The starting design is a 67-residue minibinder with three helices. It lays its second helix and the following loop across strands and loops of its target, a DUF995 domain-containing protein from Dechloromonas.

Target sequence: MRNNVLATISLLVVLGARADEAGTKVTGEELRKLVTGANVTHVNKFGSLRRWTNEPDGSLLAWSSNQKHGSATAAPRSAHGKWSINDEGKYCIEIDWKRDDEKWCAAIIKATDGNYYLSSVDPSRKIEFAK

Starting binder sequence: MERRRRRKEFYIELIYALVEKLIEIADDEELEYIDEIVSQIDSDDDPSEEDVKRHIRELMELLEEIQ

Modelled complex:
């Protein structure tokens, strides 16, 4: 019998908390200072590592490394793109990948653990901004 | 607002179901394409229903290409 039951029961109380209650939106000048010039790291829901730098002129060069099958042999790929902060105070990305463009906007949430998240506090939404 | 939000959530769950099937048969290049789509849906604060439907179409087209 796989025993994740105790962790699940404990996490039900935590998972019952709304994402808004777990963190605070980063807005205004604080958001600009956080993202401008930052080295960004994000791992998506399926384990794909993404990295780029938010250049001051709004440009970026992104790298992605897919580790879907637990293999470290997949070659990384790169693409140029753009970042911005829109009129709603959301962090926005466009990355011009080979087959199609990747575009999204998200509020940046600073959680009580000190980490940053896209939209809501969730492990798959964690995003790092380093200087 | 509530009915539209629930419909969009259903479409997003359909995307994840398609992705689960596709990743079992996709090659490395196709997996990167799937990752691009997943990142857009998972990272976006409020993707439009139009974009979500477009992504479903893209995944269905990919499934047809592989088979």
């Amino acid at each position: 019998m796989r025993n994740n039951v105790l962790a699940t029961i404990s996490l039900l109380v935590v998972l019952g908390a709304r994402a808004d209650e777990a963190g605070t939106k980063v807005t205004g000048e604080e958001l600009r200072k956080l993202v401008t010039g930052a080295n960004v790291t994000h791992v998506n829901k399926f384990g794909s590592l993404r990295r780029w730098t938010n250049e001051p002129d709004g440009s970026l060069l992104a790298w992605s490394s897919n580790q879907k099958h637990g293999s470290a042999t997949a070659a990384p790929r790169s693409a140029h793109g753009k970042w911005s902060i829109n009129d709603e105070g959301k962090y926005c990305i466009e990355i011009d990948w080979k087959r199609d463009d990747e575009k999204w906007c998200a509020a940046i949430i600073k959680a009580t653990d000190g980490n940053y998240y896209l939209s809501s506090v969730d492990p798959s939404r964690k995003i790092e901004f380093a200087k | 607002m509530e009915r539209r939000r629930r419909r969009k959530e259903f479409y997003i769950e359909l995307i994840y179901a398609l992705v689960e099937k596709l990743i079992e048969i996709a090659d490395d290049e196709e997996l990167e394409y799937i990752d691009e789509i997943v990142s857009q849906i998972d990272s976006d604060d409020d993707p439009s229903e139009e974009d979500v439907k477009r992504h479903i179409r893209e995944l269905m087209e990919l499934l047809e290409e592989i088979q």

The binder's Y16, V19 and V38 rest against the target's K45 and F46. Along helix 2, the binder's E32 and E36 pair with target R77, and its Y33 lies against target R99. In the loop, binder D45 forms a salt bridge with target K90. Nothing here has been tested at the bench: all structures and effects on binding are computed. Each mutant is made from the working design, the best so far, and compared with it.

Problem: Tell me if the swaps D42F and E58K compromise binding.

Solution: They don't; they are predicted to strengthen it. At the end of helix 2, F42 keeps the backbone hydrogen bond to target R125 and adds contact with target F46. In helix 3, E58 sits near the like charge of target D100, whereas K58 forms a salt bridge with it. Turning repulsion into attraction plausibly helps, but neither swap is tested alone. Both enter the working design.

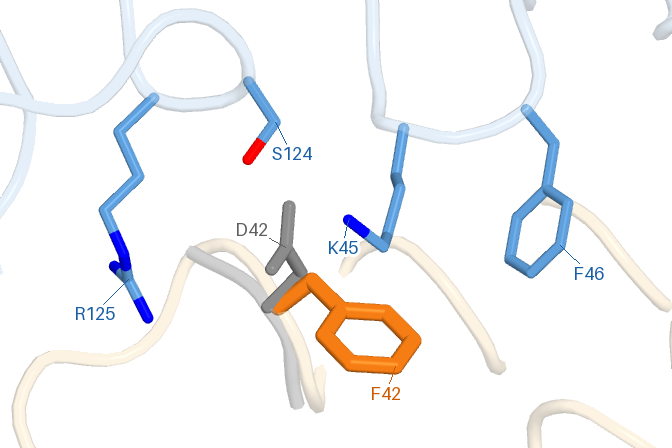
D42F near target F46 and R125, with the old side chain gray, the new one orange and target residues blue. Here and below, any dashes link polar atoms that lie close in one sampled model; the text counts only contacts that most of the models share.

Problem: What's the verdict on S39N?

Solution: Favourable: predicted binding improves. In helix 2, serine hydrogen-bonds to target R50, while asparagine bonds to target N44 and E102 instead. Its longer amide can both donate and accept hydrogen bonds, which may suit it to bridging these residues. N39 is kept.

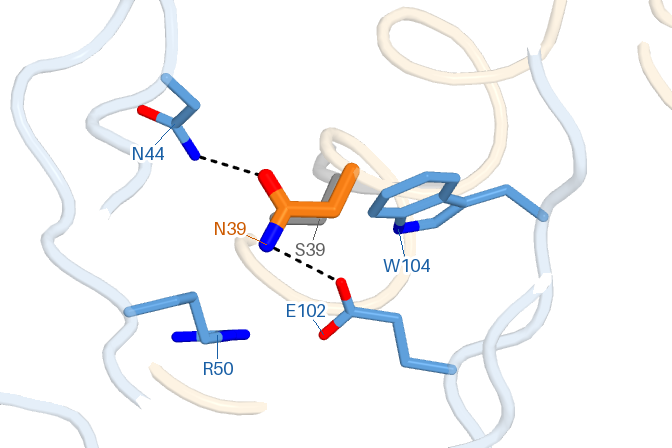
S39N among target N44, R50 and E102.

Problem: What does F42S do to the strength of the complex?

Solution: It strengthens it in the model. By now F42 has lost its contact with target F46, and serine preserves the backbone bond to target R125, so the ring appears dispensable. Binder E20 also comes against target F46, though the contacts do not clearly explain the gain. S42 is carried forward.

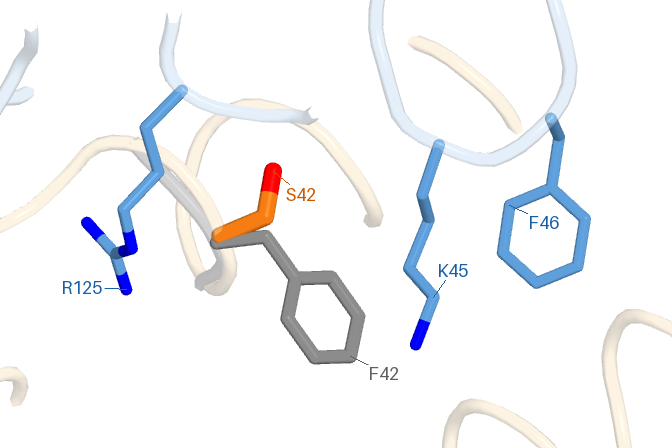
F42S beside target F46 and R125.

Problem: Tell me if N39S compromises binding.

Solution: Yes, predicted binding is compromised. Serine bonds to target N44 and R50 but gives up the hydrogen bond to target E102. This reversal supports the idea that asparagine's link to E102 matters, and N39 stays.

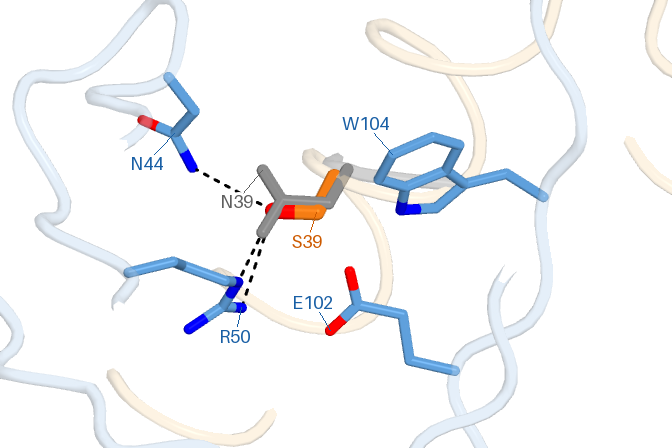
N39S with target N44, R50 and E102.

Problem: What's the verdict on Y33H?

Solution: Unfavourable, with much weaker predicted binding. Tyrosine in helix 2 lies against both R99 and D100 in a target loop. Histidine touches and hydrogen-bonds to R99 but misses D100, and the bond from binder N39 to target E102 also goes. The new hydrogen bond seems a poor substitute for the larger ring, so Y33 remains.

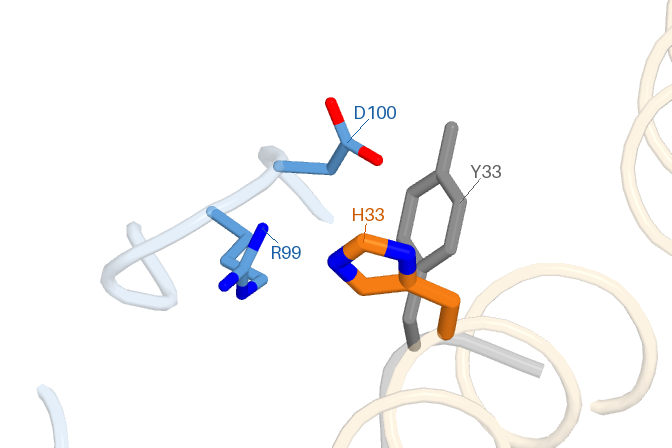
Y33H next to target R99 and D100.

Problem: What does Y33Q do to the strength of the complex?

Solution: It weakens the modelled complex greatly. Glutamine only grazes target R99 and leaves D100, while binder Q40 loses its hold on target K103. A flexible amide apparently cannot replace the broad aromatic face that tyrosine offers this loop. The swap is dropped.

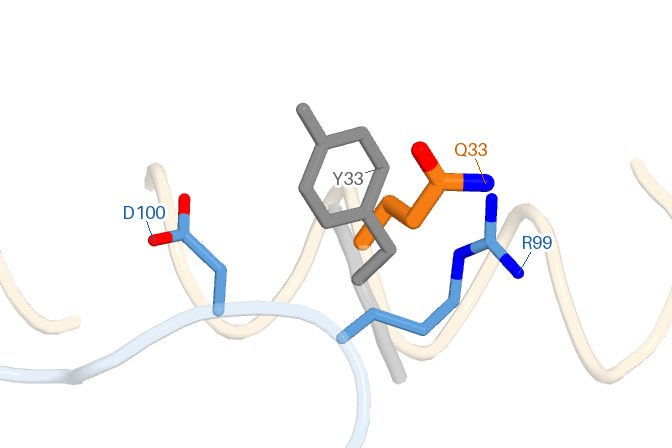
Y33Q facing target R99 and D100.

Problem: Tell me if E32V compromises binding.

Solution: No, predicted binding is intact. Valine keeps this helix 2 position against target R77, adding contact with target W97 and a backbone hydrogen bond involving target R50. Binder E29 pairs with R77, but binder D44 loses contact with target W104 and C105. Gains and losses may cancel, and E32 stays.

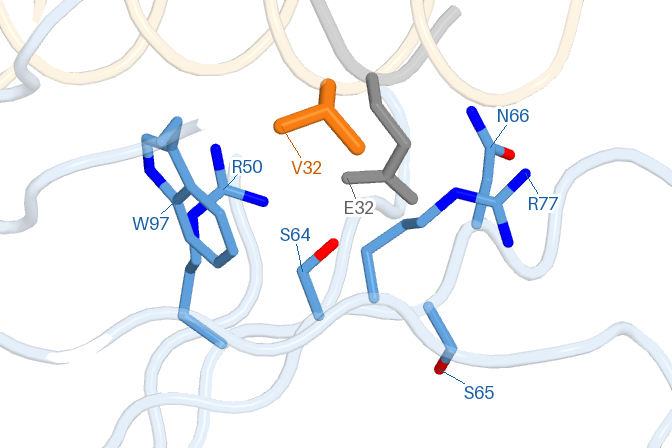
E32V near target R50, R77 and W97.

Problem: What's the verdict on E20R?

Solution: Neutral. Predicted binding is essentially unchanged. Glutamate and arginine both lean from helix 1 onto target F46, suggesting that the side chain's carbon stem matters more than its charge. The working design keeps E20.

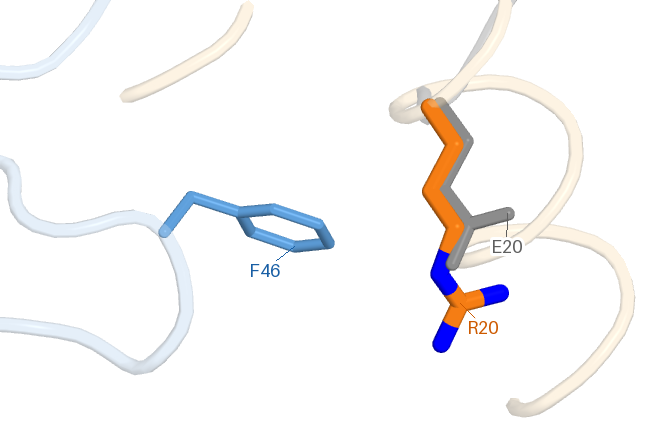
E20R beside target F46.

Problem: What do Q40S and S43N do to the strength of the complex?

Solution: They strengthen it, by prediction. In helix 2, S40 keeps glutamine's hydrogen bond to the target K103 backbone but sheds its other contacts, including those with D101 and E102. Where S43 touches only target W104, N43 also reaches target L118 and H42, hydrogen-bonding to the histidine. That fuller fit could explain the gain, although the swaps are not separated. Both are adopted.

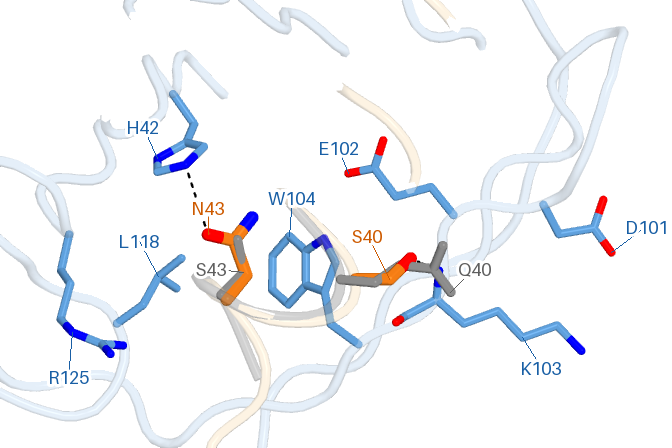
Q40S and S43N with target H42, K103, W104 and L118.

Problem: Tell me if Y33K and D35F compromise binding.

Solution: Yes, the model predicts weaker binding. K33 scarcely meets target R99, a like charge, and loses D100. Nearby in helix 2, F35 trades aspartate's hydrogen bonds to target N44 and S48 for contact with target F46, S48 and N66. The earlier position 33 mutants make the missing tyrosine a likely cause, without clearing F35. Neither swap is kept.

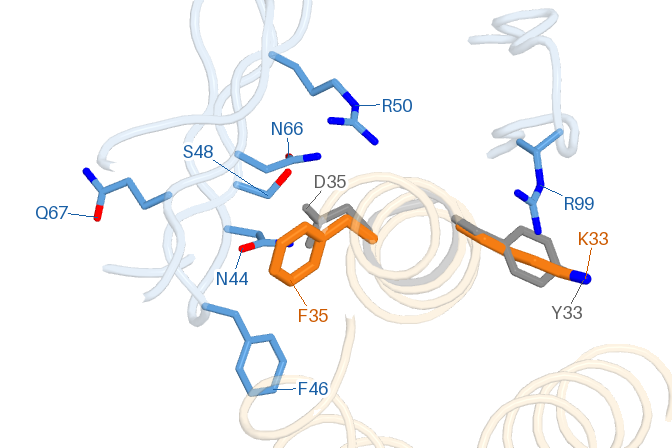
Y33K and D35F with target N44, F46, S48, N66 and R99.

Problem: What's the verdict on E32H?

Solution: Neutral, with little predicted change. Histidine gives up glutamate's salt bridge to target R77 but still rests against it, touches target W97 and hydrogen-bonds to target S64. Binder E29 pairs with R77 as binder E36 lets go. As with valine, position 32 seems not to need a charge, perhaps because a neighbour compensates. E32 remains.

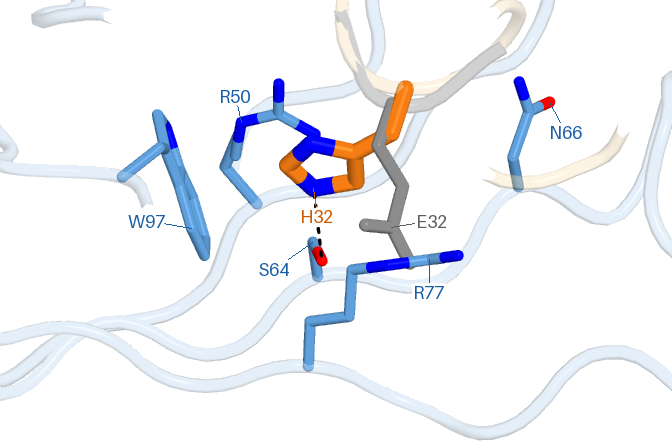
E32H among target S64, R77 and W97.

Problem: What does D44W do to the strength of the complex?

Solution: It weakens it in the prediction. In the binder's loop, aspartate touches target W104 and hydrogen-bonds to the target C105 backbone. Tryptophan lies against target K103 and W104 but forfeits that bond, and binder D45 loses its bond to target S119. Bulk here probably disturbs the loop's polar attachments. D44 stays.

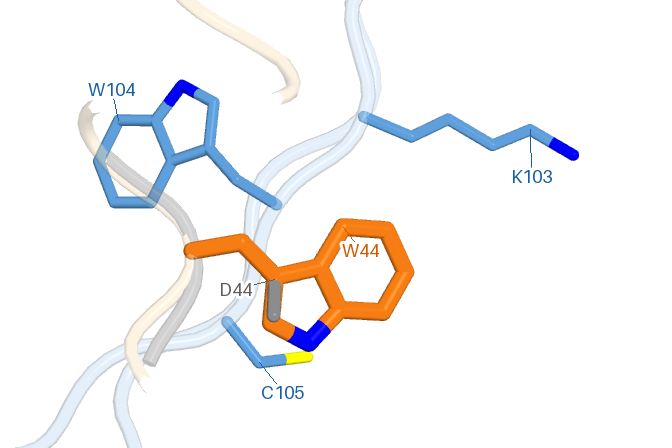
D44W against target K103, W104 and C105.

Problem: Tell me if V38W compromises binding.

Solution: No, computed binding holds about level. Valine in helix 2 touches target F46, and tryptophan spreads onto target N44 and K45 too. However, binder Y16 loses contact with K45 and F46, so the large ring may simply take over a neighbour's surface. V38 is retained.

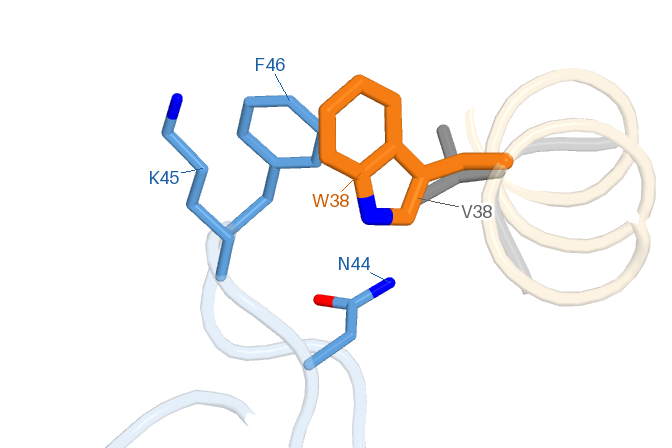
V38W with target N44, K45 and F46.

Problem: What's the verdict on N43H?

Solution: Unfavourable: predicted binding is far weaker. Histidine keeps asparagine's contacts with target H42, W104 and L118 and adds a backbone hydrogen bond involving target S119, so its own contacts do not explain the drop. Binder D44 loses target W104 and C105, and binder E36 loses its salt bridge to target R77, hinting that the ring shifts its surroundings. N43 stays.

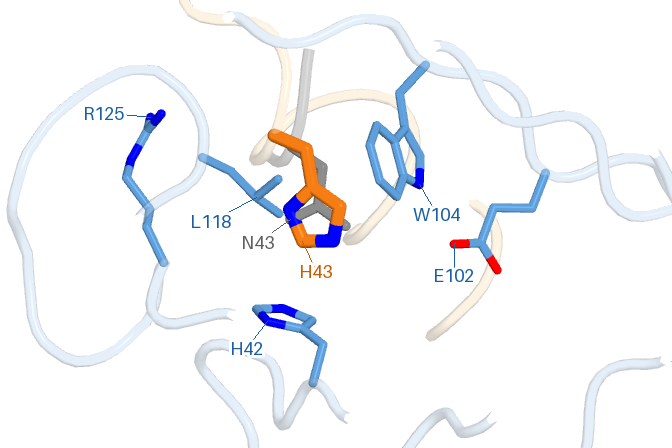
N43H among target H42, W104 and L118.

Problem: What do D35F and D45S do to the strength of the complex?

Solution: Nothing notable is predicted. F35 again exchanges hydrogen bonds for contact with target F46 and S48. In the loop, S45 loses the salt bridge to target K90 and contact with target A106, but keeps hydrogen bonds to target C105, A107 and S119. Those bonds may matter more than the charge, though one swap could mask the other. Neither is adopted.

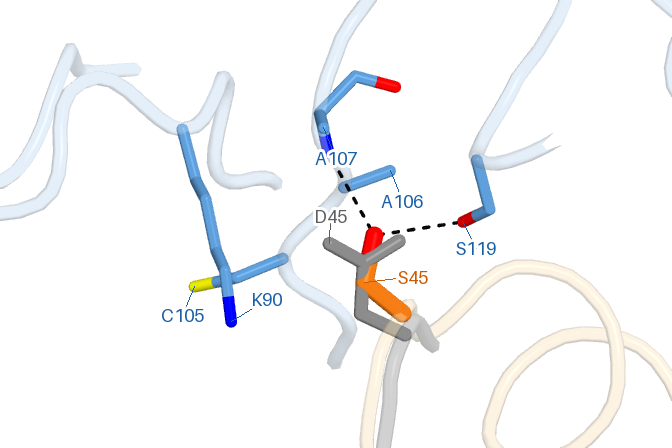
D45S near target K90, C105, A107 and S119.

Problem: Tell me if E65D compromises binding.

Solution: No, it is expected to stay intact. Glutamate reaches from helix 3 to form a salt bridge with target R99, whereas the shorter aspartate makes no lasting contact. That bridge seems to contribute little. The working design keeps E65.

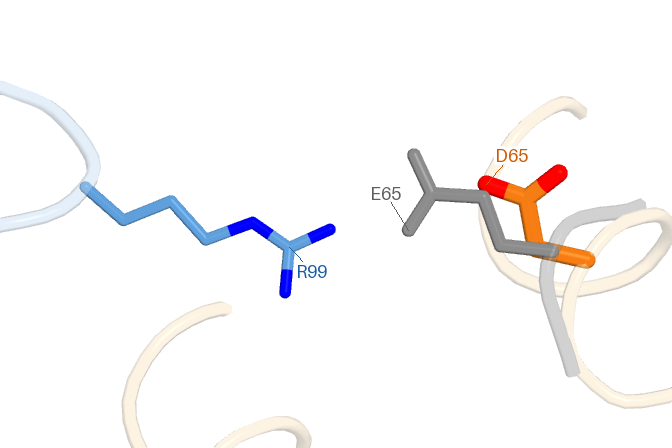
E65D near target R99.

Problem: What's the verdict on E29D?

Solution: Neutral in the model. Early in helix 2, glutamate only brushes target K98, while aspartate pairs with target R77. Binder E32 and E36 both lose their bridges to that arginine, so the swap seems merely to change its partner. E29 remains.

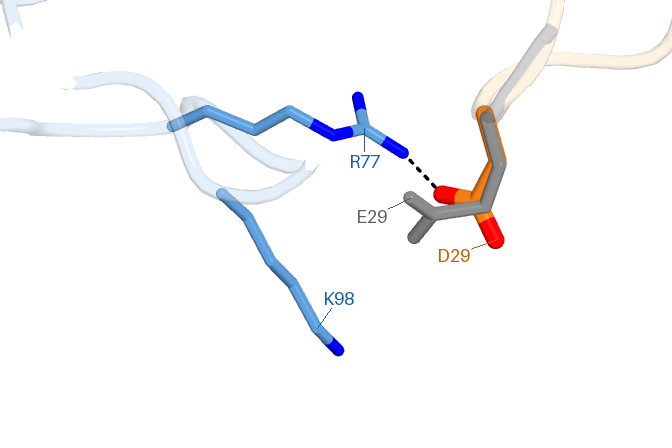
E29D with target R77 and K98.

Problem: What do S42N and D44Q do to the strength of the complex?

Solution: Nothing notable, as computed. N42 keeps the backbone bond to target R125 and adds a hydrogen bond to target S124. Unlike tryptophan, Q44 preserves both the W104 contact and the C105 backbone bond on the target. Binder D45 loses its links to target A106, A107 and S119, perhaps offsetting any gain. The swaps are set aside.

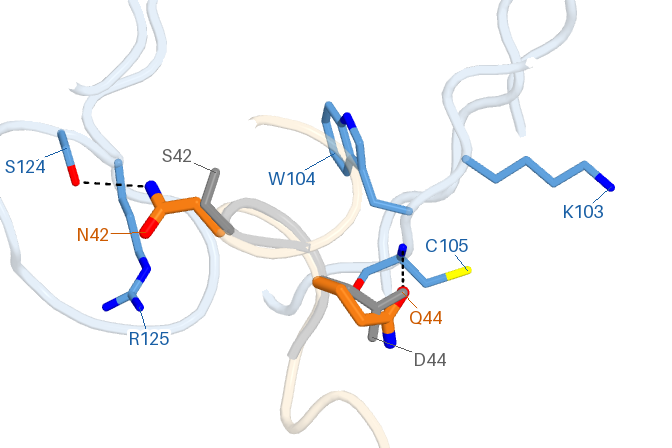
S42N and D44Q with target W104, C105, S124 and R125.

Problem: Tell me if E36Q compromises binding.

Solution: No, predicted binding is about the same. Glutamine in helix 2 still rests on target W97 but loses the salt bridge to target R77 and the hydrogen bond to the target D100 backbone. Binder E32 loses its R77 bridge too, suggesting that these charge pairs are dispensable. E36 is retained.

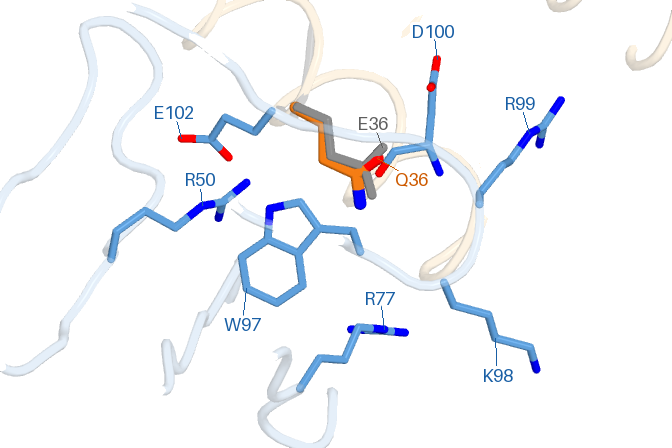
E36Q near target R77, W97 and D100.

The best design overall is the one completed by Q40S and S43N. It differs from the start by S39N, Q40S, D42S, S43N and E58K, and is predicted to bind far better, with a confidently modelled interface.

Final binder sequence: MERRRRRKEFYIELIYALVEKLIEIADDEELEYIDEIVNSISNDDDPSEEDVKRHIRKLMELLEEIQ

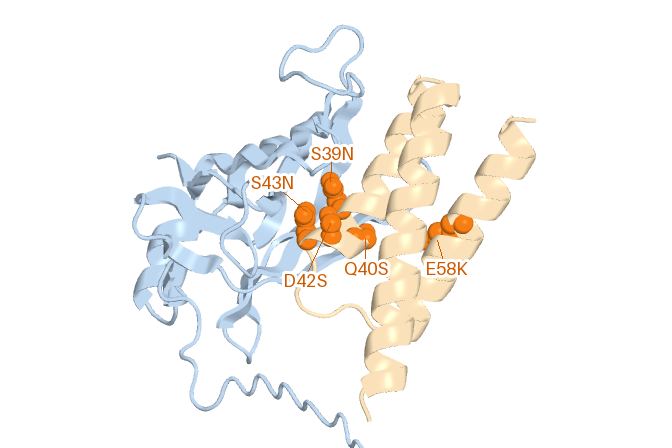
The final complex, with the target pale blue, the binder pale orange and side chains that differ from the start as orange spheres.

For this target, the predictions favor a binder whose second helix and following loop carry the interface. They favor tyrosine at binder position 33, against target R99 and D100, and asparagine at 39, linking target N44 and E102. Asparagine at 43 suits the site formed by target H42, W104 and L118, and is favored in company with serine at 40. Serine is preferred to phenylalanine at 42, and 44 appears to want a polar side chain that can bond to the target C105 backbone. Lysine at 58 complements target D100, though its separate benefit is untested.

Binder Y16, V19, E20, I23 and V38 surround target F46, where the swaps tried bring no predicted gain. Neither does rearranging the binder's acids around target R77, and binder positions 20, 29, 32, 36, 38 and 65 all tolerate some change. The predictions argue most strongly against replacing binder Y33 or putting histidine at 43, and also against serine at 39 and tryptophan at 44.